The target is a DUF465 domain-containing protein from Gammaproteobacteria.

Target sequence: MLSTEQSEAFMLGEDHSLLKEFPEYKDTIAKLINVDDAFAKDTKHYNTLDKEIRELELQDSPIGDESMHQLKHDRAELKNALHHRLIAGN

Starting antibody Fv, with heavy and light chains each numbered sequentially: VH: EVTLKESGPALVKPTQTLTLTCTFSGFSLDTVLIGVGWIRQPPGKALEWLANIGLYDHKYYNPSLKNRLTISKDTSKNQVVLTMTNMDPVDTATYYCARVNFDTFDVWGQGTMVTVSS VL: DIQMTQSPSSLSASVGDRVTITCLASEDISNSLAWYQQKPGKAPKLLIYAASSLQSGVPSRFSGSGSGTDYTLTISSLQPEDFATYYCQQYKTRSYTFGGGTKVEIK

Predicted complex (target, then binder):
Amino acid sequence: MLSTEQSEAFMLGEDHSLLKEFPEYKDTIAKLINVDDAFAKDTKHYNTLDKEIRELELQDSPIGDESMHQLKHDRAELKNALHHRLIAGN
Amino acid sequence: EVTLKESGPALVKPTQTLTLTCTFSGFSLDTVLIGVGWIRQPPGKALEWLANIGLYDHKYYNPSLKNRLTISKDTSKNQVVLTMTNMDPVDTATYYCARVNFDTFDVWGQGTMVTVSS
Amino acid sequence: DIQMTQSPSSLSASVGDRVTITCLASEDISNSLAWYQQKPGKAPKLLIYAASSLQSGVPSRFSGSGSGTDYTLTISSLQPEDFATYYCQQYKTRSYTFGGGTKVEIK
């Protein structure tokens, strides 16, 4: 079920980042989270990272440009890796 | 409560390698934009940033010292280790570790004085 | 590397004075600037981040301003505990650099 932290994000709908990106893989995502520890860990990291980036964009960017670029790169790398896992597990 | 503490030798001979350990508590290195950094300060002089380490083992080094610095972490022990090769008397300084929080250093250790002399 | 030039290198002031310290960056740093206070024998303490945002627990007499290359730390009414050395730090790039420091002395 949702964590305390996720209940706040749930009001904004932001804990669904991987599902929003790949809605056609809804069932595959649910399956892989339960059977693949690496996939579950990376999905949590992706959703958390996406939420943080979106929050930073709302705050007039309180971090440096190179740090923001690194976060966006990390998100893109996680997204690509998760996408490959979804294709393989479908 | 967030705390950090530096440990290592107080005296190092020229050309030797310095190894410093930062032991921290109250936070983890698995959080976005949270890390540990090292900063030094020669007596009576300005602060100089050395290196950072954070999530995904991202490492950043002061470009002028990059060839002499290695930073690593052991998350099971809540430790960060800085190694600096080929020490010289000009490297005599107080060495601090600090928590990196959104590109700033918001909590600092007490510092450890390292003297480099023959 | 982005070079940070602080001025003055030192100043003397009395309790109650308004104190202004400046930090000049060698290129635009887009408000990616922090200010630190350091008392003798102690580690630095973060005062301000993002050029003007006050760190939690820092008294409201401290304020930051500026943009582009020119940044200012202001202490509106100097208190006895404010006599210290102040440093700016840019974080526009991940090659962080500090200013040379400004020592604020009693007088």
């Amino acid at each position: 079920m949702l964590s305390t932290e996720q209940s706040e994000a749930f009001m904004l709908g932001e804990d669904h980042s991987l599902l929003k990106e790949f809605p056609e893989y809804k069932d595959t995502i649910a399956k892989l989270i339960n059977v693949d520890d690496a996939f579950a860990k990376d999905t949590k990291h992706y959703n958390t990272l996406d939420k943080e980036i979106r929050e930073l964009e709302l705050q007039d960017s309180p971090i440096g440009d190179e740090s923001m670029h690194q976060l966006k790169h990390d998100r893109a790398e996680l997204k690509n890796a998760l996408h490959h896992r979804l294709i393989a597990g479908n | 409560e967030v705390t950090l503490k530096e440990s290592g030798p107080a005296l190092v001979k020229p050309t030797q390698t310095l190894t410093l350990t930062c032991t921290f508590s109250g936070f983890s290195l698995d959080t976005v934009l949270i890390g540990v950094g090292w900063i030094r300060q020669p007596p009576g002089k300005a602060l100089e940033w050395l290196a950072n380490i954070g999530l995904y083992d991202h490492k950043y080094y002061n470009p002028s010292l990059k060839n002499r610095l290695t930073i690593s972490k052991d998350t099971s022990k809540n430790q960060v280790v800085l190694t600096m090769t080929n020490m010289d008397p000009v490297d005599t300084a107080t060495y601090y570790c600090a928590r990196v929080n959104f590109d700033t250093f918001d909590v600092w250790g007490q510092g450890t004085m390292v003297t480099v002399s023959s | 590397d982005i070079q940070m030039t602080q001025s003055p290198s030192s100043l003397s002031a009395s309790v109650g004075d308004r104190v202004t310290i400046t930090c000049l960056a060698s290129e635009d740093i887009s408000n990616s600037l922090a200010w630190y206070q350091q008392k003798p024998g102690k580690a630095p303490k973060l005062l301000i981040y993002a050029a003007s945002s006050l760190q939690s627990g820092v008294p409201s007499r401290f304020s930051g301003s500026g943009s582009g290359t020119d940044y200012t730390l202001t202490i509106s009414s100097l208190q006895p505990e404010d006599f210290a050395t102040y440093y700016c730090q840019q974080y526009k790039t991940r090659s962080y650099t500090f200013g040379g420091g400004t020592k604020v002395e009693i007088k």

However plausible they look, the structures and binding effects described here are all computed predictions, not measurements.

Would light R94->F disrupt binding to the target? No, it is predicted to enhance binding, and this variant becomes the reference, the best design so far, on which the next step builds. In CDR-L3, arginine forms a salt bridge with target E66 and a hydrogen bond to target Q70. Phenylalanine gives these up, keeping the packing and backbone hydrogen bond to E66, so the contacts alone do not explain the gain.

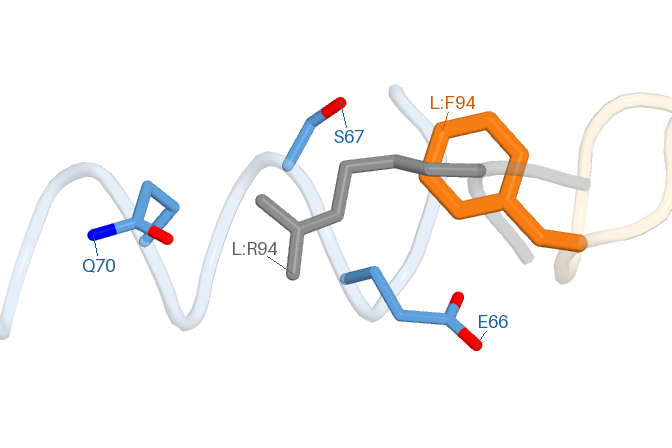
Light R94->F beside target E66, S67 and Q70, with the old side chain gray, the new one orange and target residues blue. Dashes in these pictures mark polar contacts in a single prediction; the text follows the consensus of the predictions, so the two can differ.

How would you characterise the impact of heavy L33->V on the bound state? The modelled complex is destabilised, so leucine stays. This CDR-H1 leucine rests against target I63 and L71, whereas valine meets target L56 instead, and several neighbouring contacts rearrange. The shorter side chain probably cannot span the same hydrophobic patch.

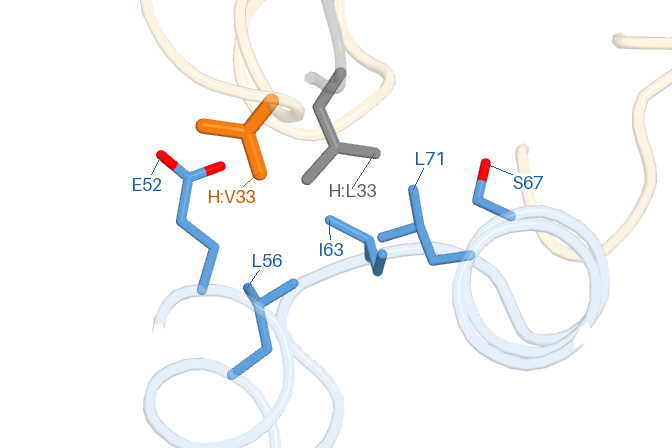
Heavy L33->V with target E52, L56, I63, S67 and L71.

Does light Y91->M strengthen binding to the target? No, predicted binding gets weaker, and the mutation is dropped. The CDR-L3 tyrosine lies against I63 in a target loop, while methionine only grazes nearby P62 and G64. A flexible chain seems a poor substitute for the broad ring.

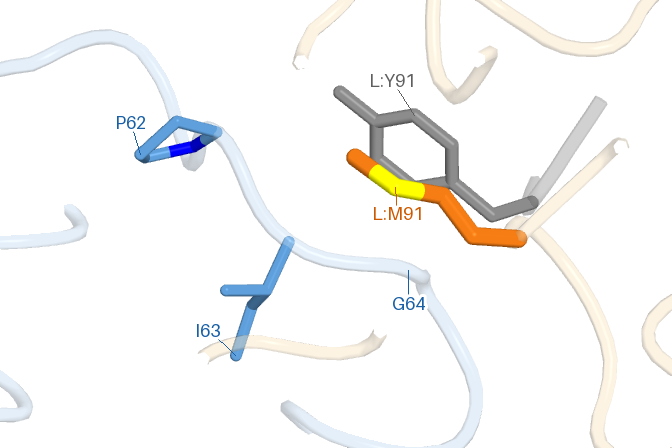
Light Y91->M with target P62, I63 and G64.

Does heavy D103->L confer improved recognition of the target? No, computed recognition worsens sharply, and the reference stands. The CDR-H3 aspartate hydrogen-bonds to target S67 and the backbone of target G64. The variant cannot be placed reliably on the target, plausibly because a leucine side chain can form neither bond.

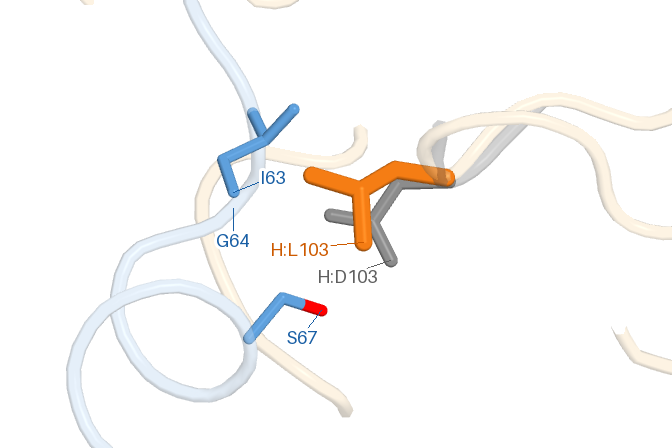
Heavy D103->L, laid onto the earlier design's pose, with target I63, G64 and S67.

Quick question: does heavy D103->E/light T93->S make the antibody bind better? No, it is predicted to bind far worse, and neither mutation is kept. In the reference, heavy D103 bonds to target G64 and S67, and light T93 touches target E66; the variant's pose is too uncertain to assign contacts. Glutamate keeps the charge but may be too long, although its effect cannot be separated from the serine's.

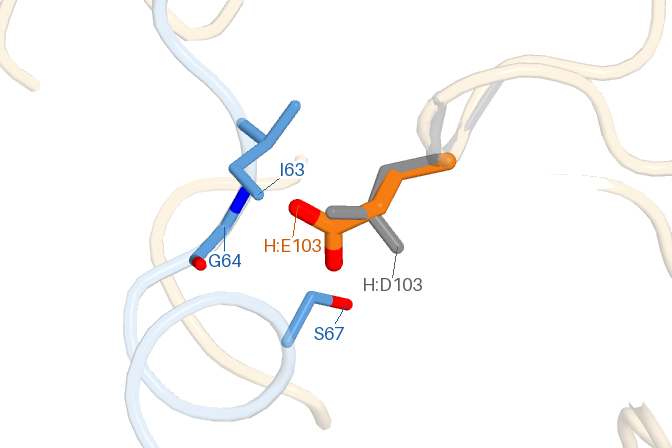
Heavy D103->E, laid onto the earlier design's pose, with target I63, G64 and S67.

If the reference acquired light T93->H/light F94->R, which direction would binding move? Downward, by prediction, so both are discarded. Threonine sits against target E66, whereas histidine only brushes target D65 and E66. Arginine keeps phenylalanine's contacts with E66 and adds a hydrogen bond to that residue's backbone, while heavy V32 leaves target L71. Undoing the first step probably contributes to the loss, leaving the histidine's share unclear.

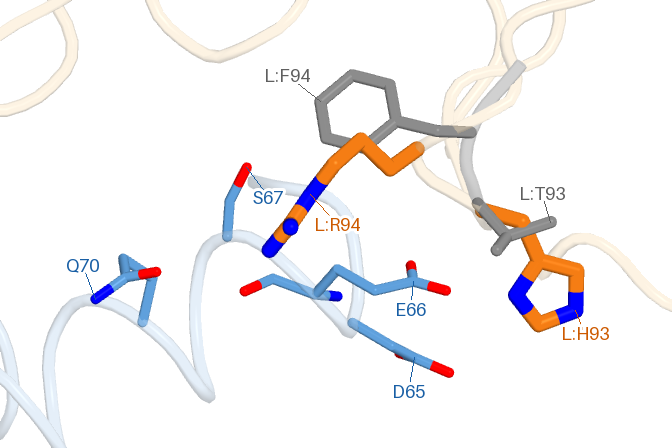
Light T93->H/light F94->R with target D65, E66, S67 and Q70.

Would heavy F102->V disrupt binding to the target? Yes, modelled binding suffers, and the reference is unchanged. The CDR-H3 phenylalanine reaches target L56 and I63. Valine retains only I63, and heavy V32 again loses target L71. Reduced hydrophobic contact, with nothing gained in return, may account for the decline.

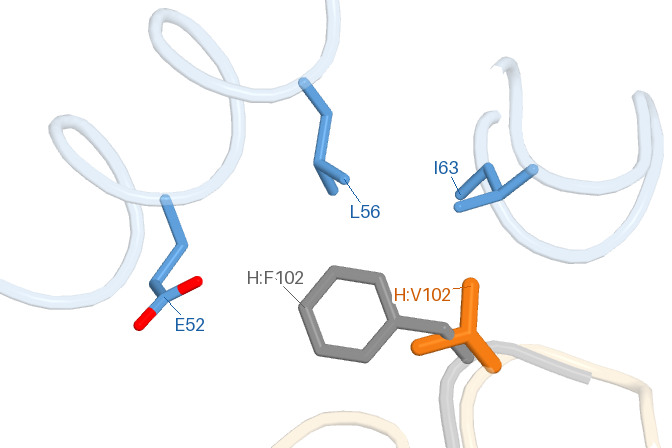
Heavy F102->V with target E52, L56 and I63.

How would you characterise the impact of heavy Y56->F on the bound state? It is predicted to be stabilised, and the variant becomes the reference. Without its hydroxyl, the CDR-H2 ring still meets target D74 and now also touches target H45. Heavy D30 gains a salt bridge with target K41 and a hydrogen bond to H45, while heavy V32 trades target L71 for T48. The less polar ring may let these loops settle closer to that helix.

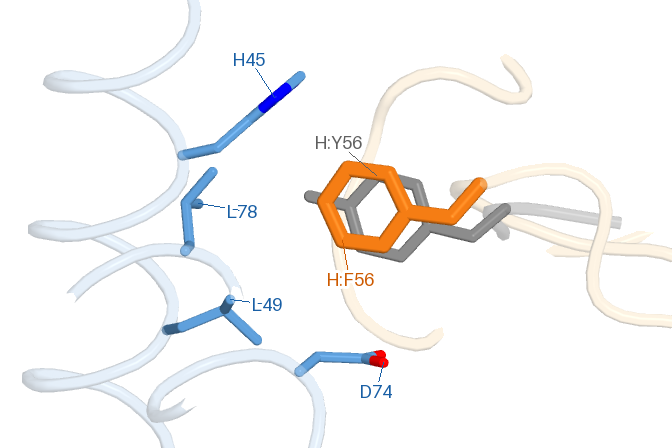
Heavy Y56->F with target H45, L49, D74 and L78.

Does heavy D103->T strengthen binding to the target? No, computed binding gets much weaker, so aspartate remains. No dependable pose emerges for this variant. Threonine is polar, but its neutral, branched side chain probably cannot reproduce the carboxylate's hydrogen bonds to target G64 and S67.

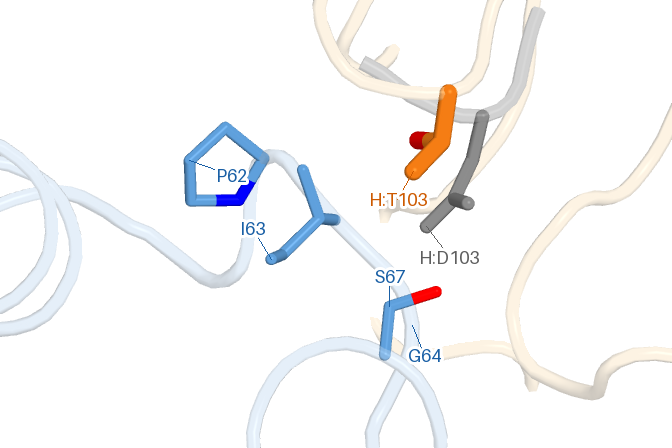
Heavy D103->T with target P62, I63, G64 and S67.

Does heavy F102->S/light S30->R confer improved recognition of the target? Yes, predicted recognition improves, and both mutations enter the reference. Heavy S102 surrenders the ring's packing against target L56 and I63, only skimming the latter. In CDR-L1, light S30 has a backbone hydrogen bond to target S61, whereas arginine lies against target D65 and forms a salt bridge with it. That charge pair may outweigh the lost packing, but neither mutation is tested alone.

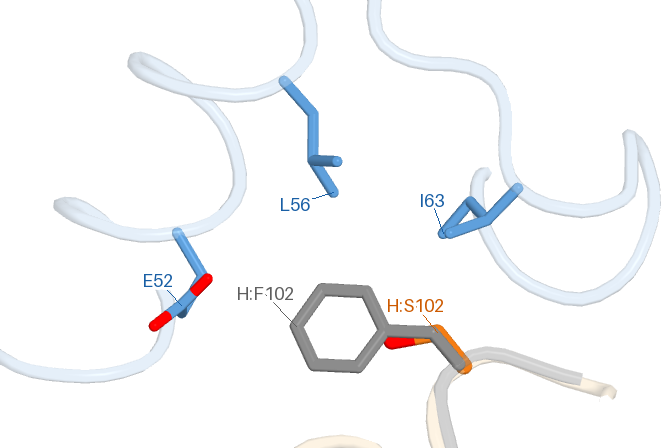
Heavy F102->S with target E52, L56 and I63.

Quick question: does heavy H58->R make the antibody bind better? No, it is expected to bind worse, and histidine is retained. This CDR-H2 histidine both touches and hydrogen-bonds to target Q70 and D74. Arginine forms a salt bridge with D74 and still touches Q70, but neither it nor heavy Y60 now hydrogen-bonds to Q70. The added charge apparently fails to repay the disturbed polar network.

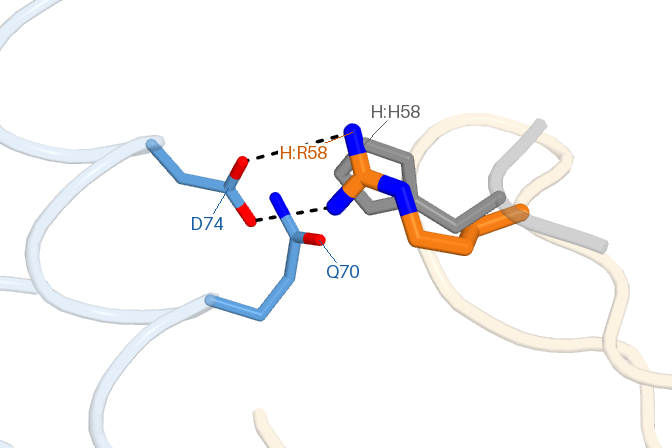
Heavy H58->R with target Q70 and D74.

If the reference acquired heavy D103->Q/light F94->Y, which direction would binding move? Steeply downward, the prediction says, so neither is carried forward. Glutamine keeps the hydrogen bond to the target G64 backbone but merely touches target S67. Tyrosine preserves phenylalanine's contacts with target E66 and S67, losing the one it has by now with Q70. Light R30 and light K92 also loosen their hold on target D65. Earlier steps make the aspartate's removal the likelier cause, though the tyrosine may contribute.

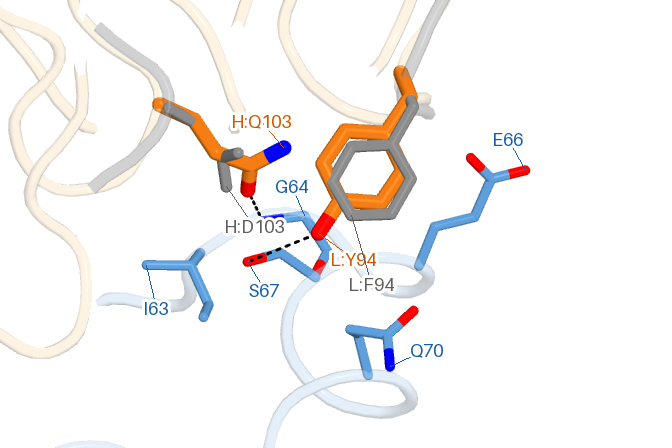
Heavy D103->Q/light F94->Y with target I63, G64, E66, S67 and Q70.

Would light S32->D/light A50->G disrupt binding to the target? Yes, predicted binding is severely disrupted, and the reference holds. Light S32 in CDR-L1 grazes target I63 and G64; aspartate gains a hydrogen bond to target S61 but sits close to the likewise negative target D65. In CDR-L2, glycine loses alanine's faint contact with target P62. Light R30 also stops packing against D65, and heavy V32 against target T48. Charge repulsion is a reasonable explanation, though this step does not isolate it.

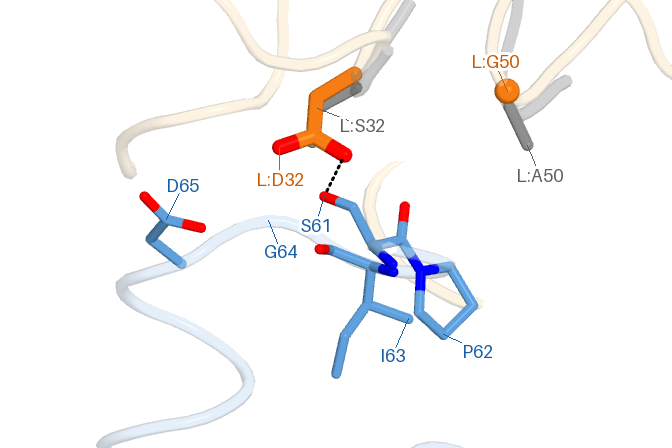
Light S32->D/light A50->G with target S61, P62, I63, G64 and D65.

How would you characterise the impact of light Y91->T on the bound state? The computed complex is destabilised, so tyrosine stays. Threonine loses the ring's contact with target I63 and scarcely reaches target G64, while heavy Y60 and light F94 both let go of target Q70. Together with the methionine result, this suggests that covering I63 takes a large ring here.

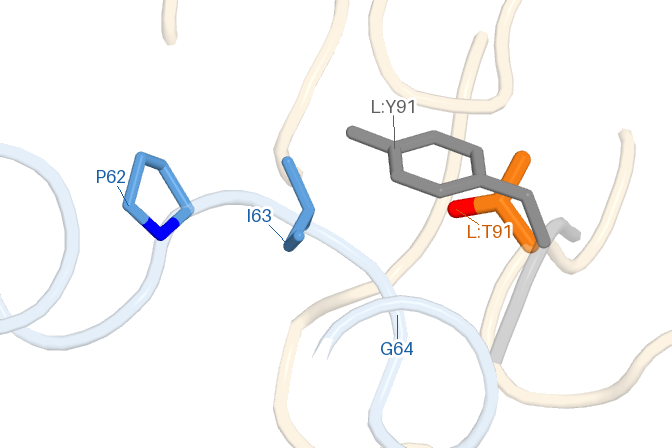
Light Y91->T with target P62, I63 and G64.

Does heavy V32->I strengthen binding to the target? No, predicted binding stays about the same, and the reference keeps valine. In CDR-H1, valine nestles against target T48, L49 and E52, while isoleucine contacts T48 and L49 only. The site seems to tolerate a slightly larger branched side chain without profiting from it.

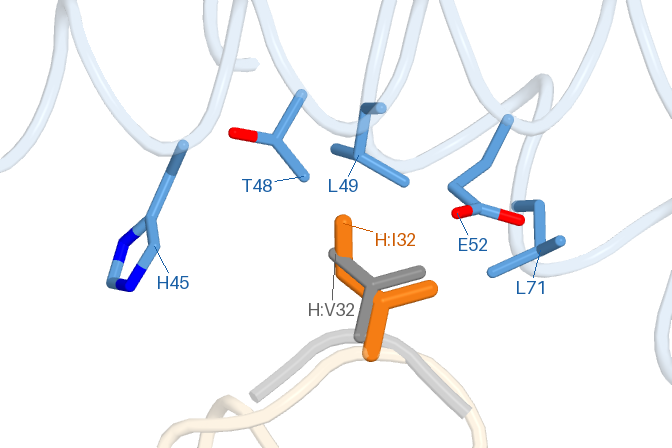
Heavy V32->I with target H45, T48, L49, E52 and L71.

Does heavy H58->Q confer improved recognition of the target? No, modelled recognition worsens, and the mutation is set aside. Glutamine touches target Q70 but lacks histidine's hydrogen bonds to Q70 and D74. Heavy Y60 also loses Q70, light T93 loses target E66, and heavy V32 shifts from target T48 to L71. As with arginine, a flexible side chain may position its polar groups less well than the compact ring.

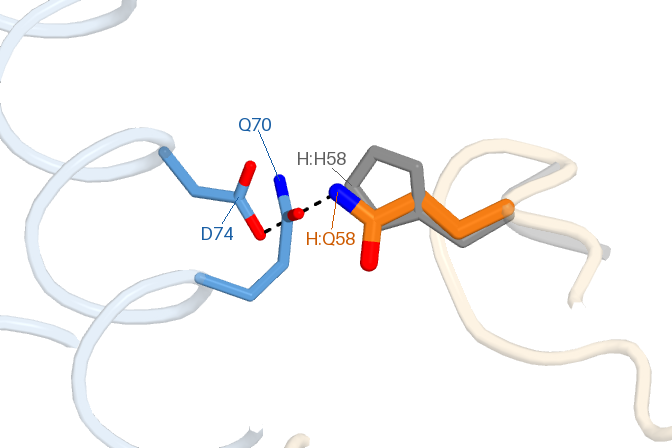
Heavy H58->Q with target Q70 and D74.

The best design overall carries heavy Y56->F/heavy F102->S/light S30->R/light R94->F. It is predicted to bind far better than the start, with a confidently modelled interface.

Its sequence is: VH: EVTLKESGPALVKPTQTLTLTCTFSGFSLDTVLIGVGWIRQPPGKALEWLANIGLFDHKYYNPSLKNRLTISKDTSKNQVVLTMTNMDPVDTATYYCARVNSDTFDVWGQGTMVTVSS VL: DIQMTQSPSSLSASVGDRVTITCLASEDIRNSLAWYQQKPGKAPKLLIYAASSLQSGVPSRFSGSGSGTDYTLTISSLQPEDFATYYCQQYKTFSYTFGGGTKVEIK

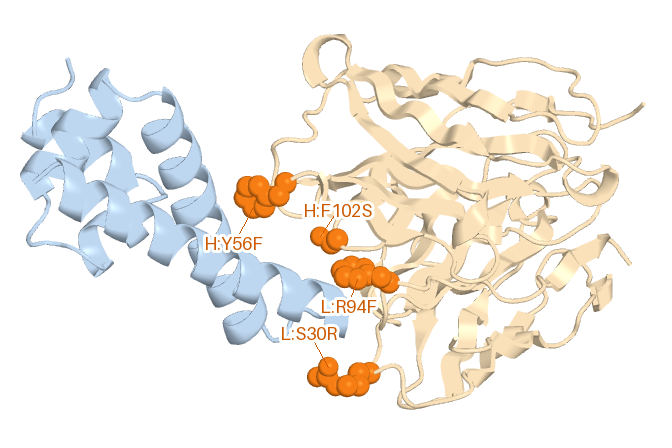
The whole final complex, with the target pale blue, the binder pale orange and side chains that differ from the start as orange spheres.

Against this target, the predictions favor a binder that grips the P62 to G64 loop and the helices on either side. The most sensitive position appears to be heavy D103, whose short carboxylate bonds to target G64 and S67: every variant replacing it fares far worse. Target I63 is best covered by a ring at light Y91 and leucine at heavy L33, while target Q70 and D74 suit the hydrogen-bonding ring of heavy H58, supported by heavy Y60.

Along the helices, the predictions favor nonpolar rings at heavy F56, against target H45, L49, D74 and L78, and at light F94, against target E66, S67 and Q70. Heavy position 32 accepts valine or isoleucine. Heavy D30 complements the charge of target K41, and light R30 that of target D65, although the arginine is favored only as tested, together with heavy S102. Light K92 adds backbone hydrogen bonds to target D65 and E66.

The predictions argue against shortening heavy L33, exchanging the rings of light Y91 or heavy H58 for smaller or more flexible side chains, and giving up packing at heavy position 102 without compensation. More tentatively, they warn against placing a negative charge beside target D65.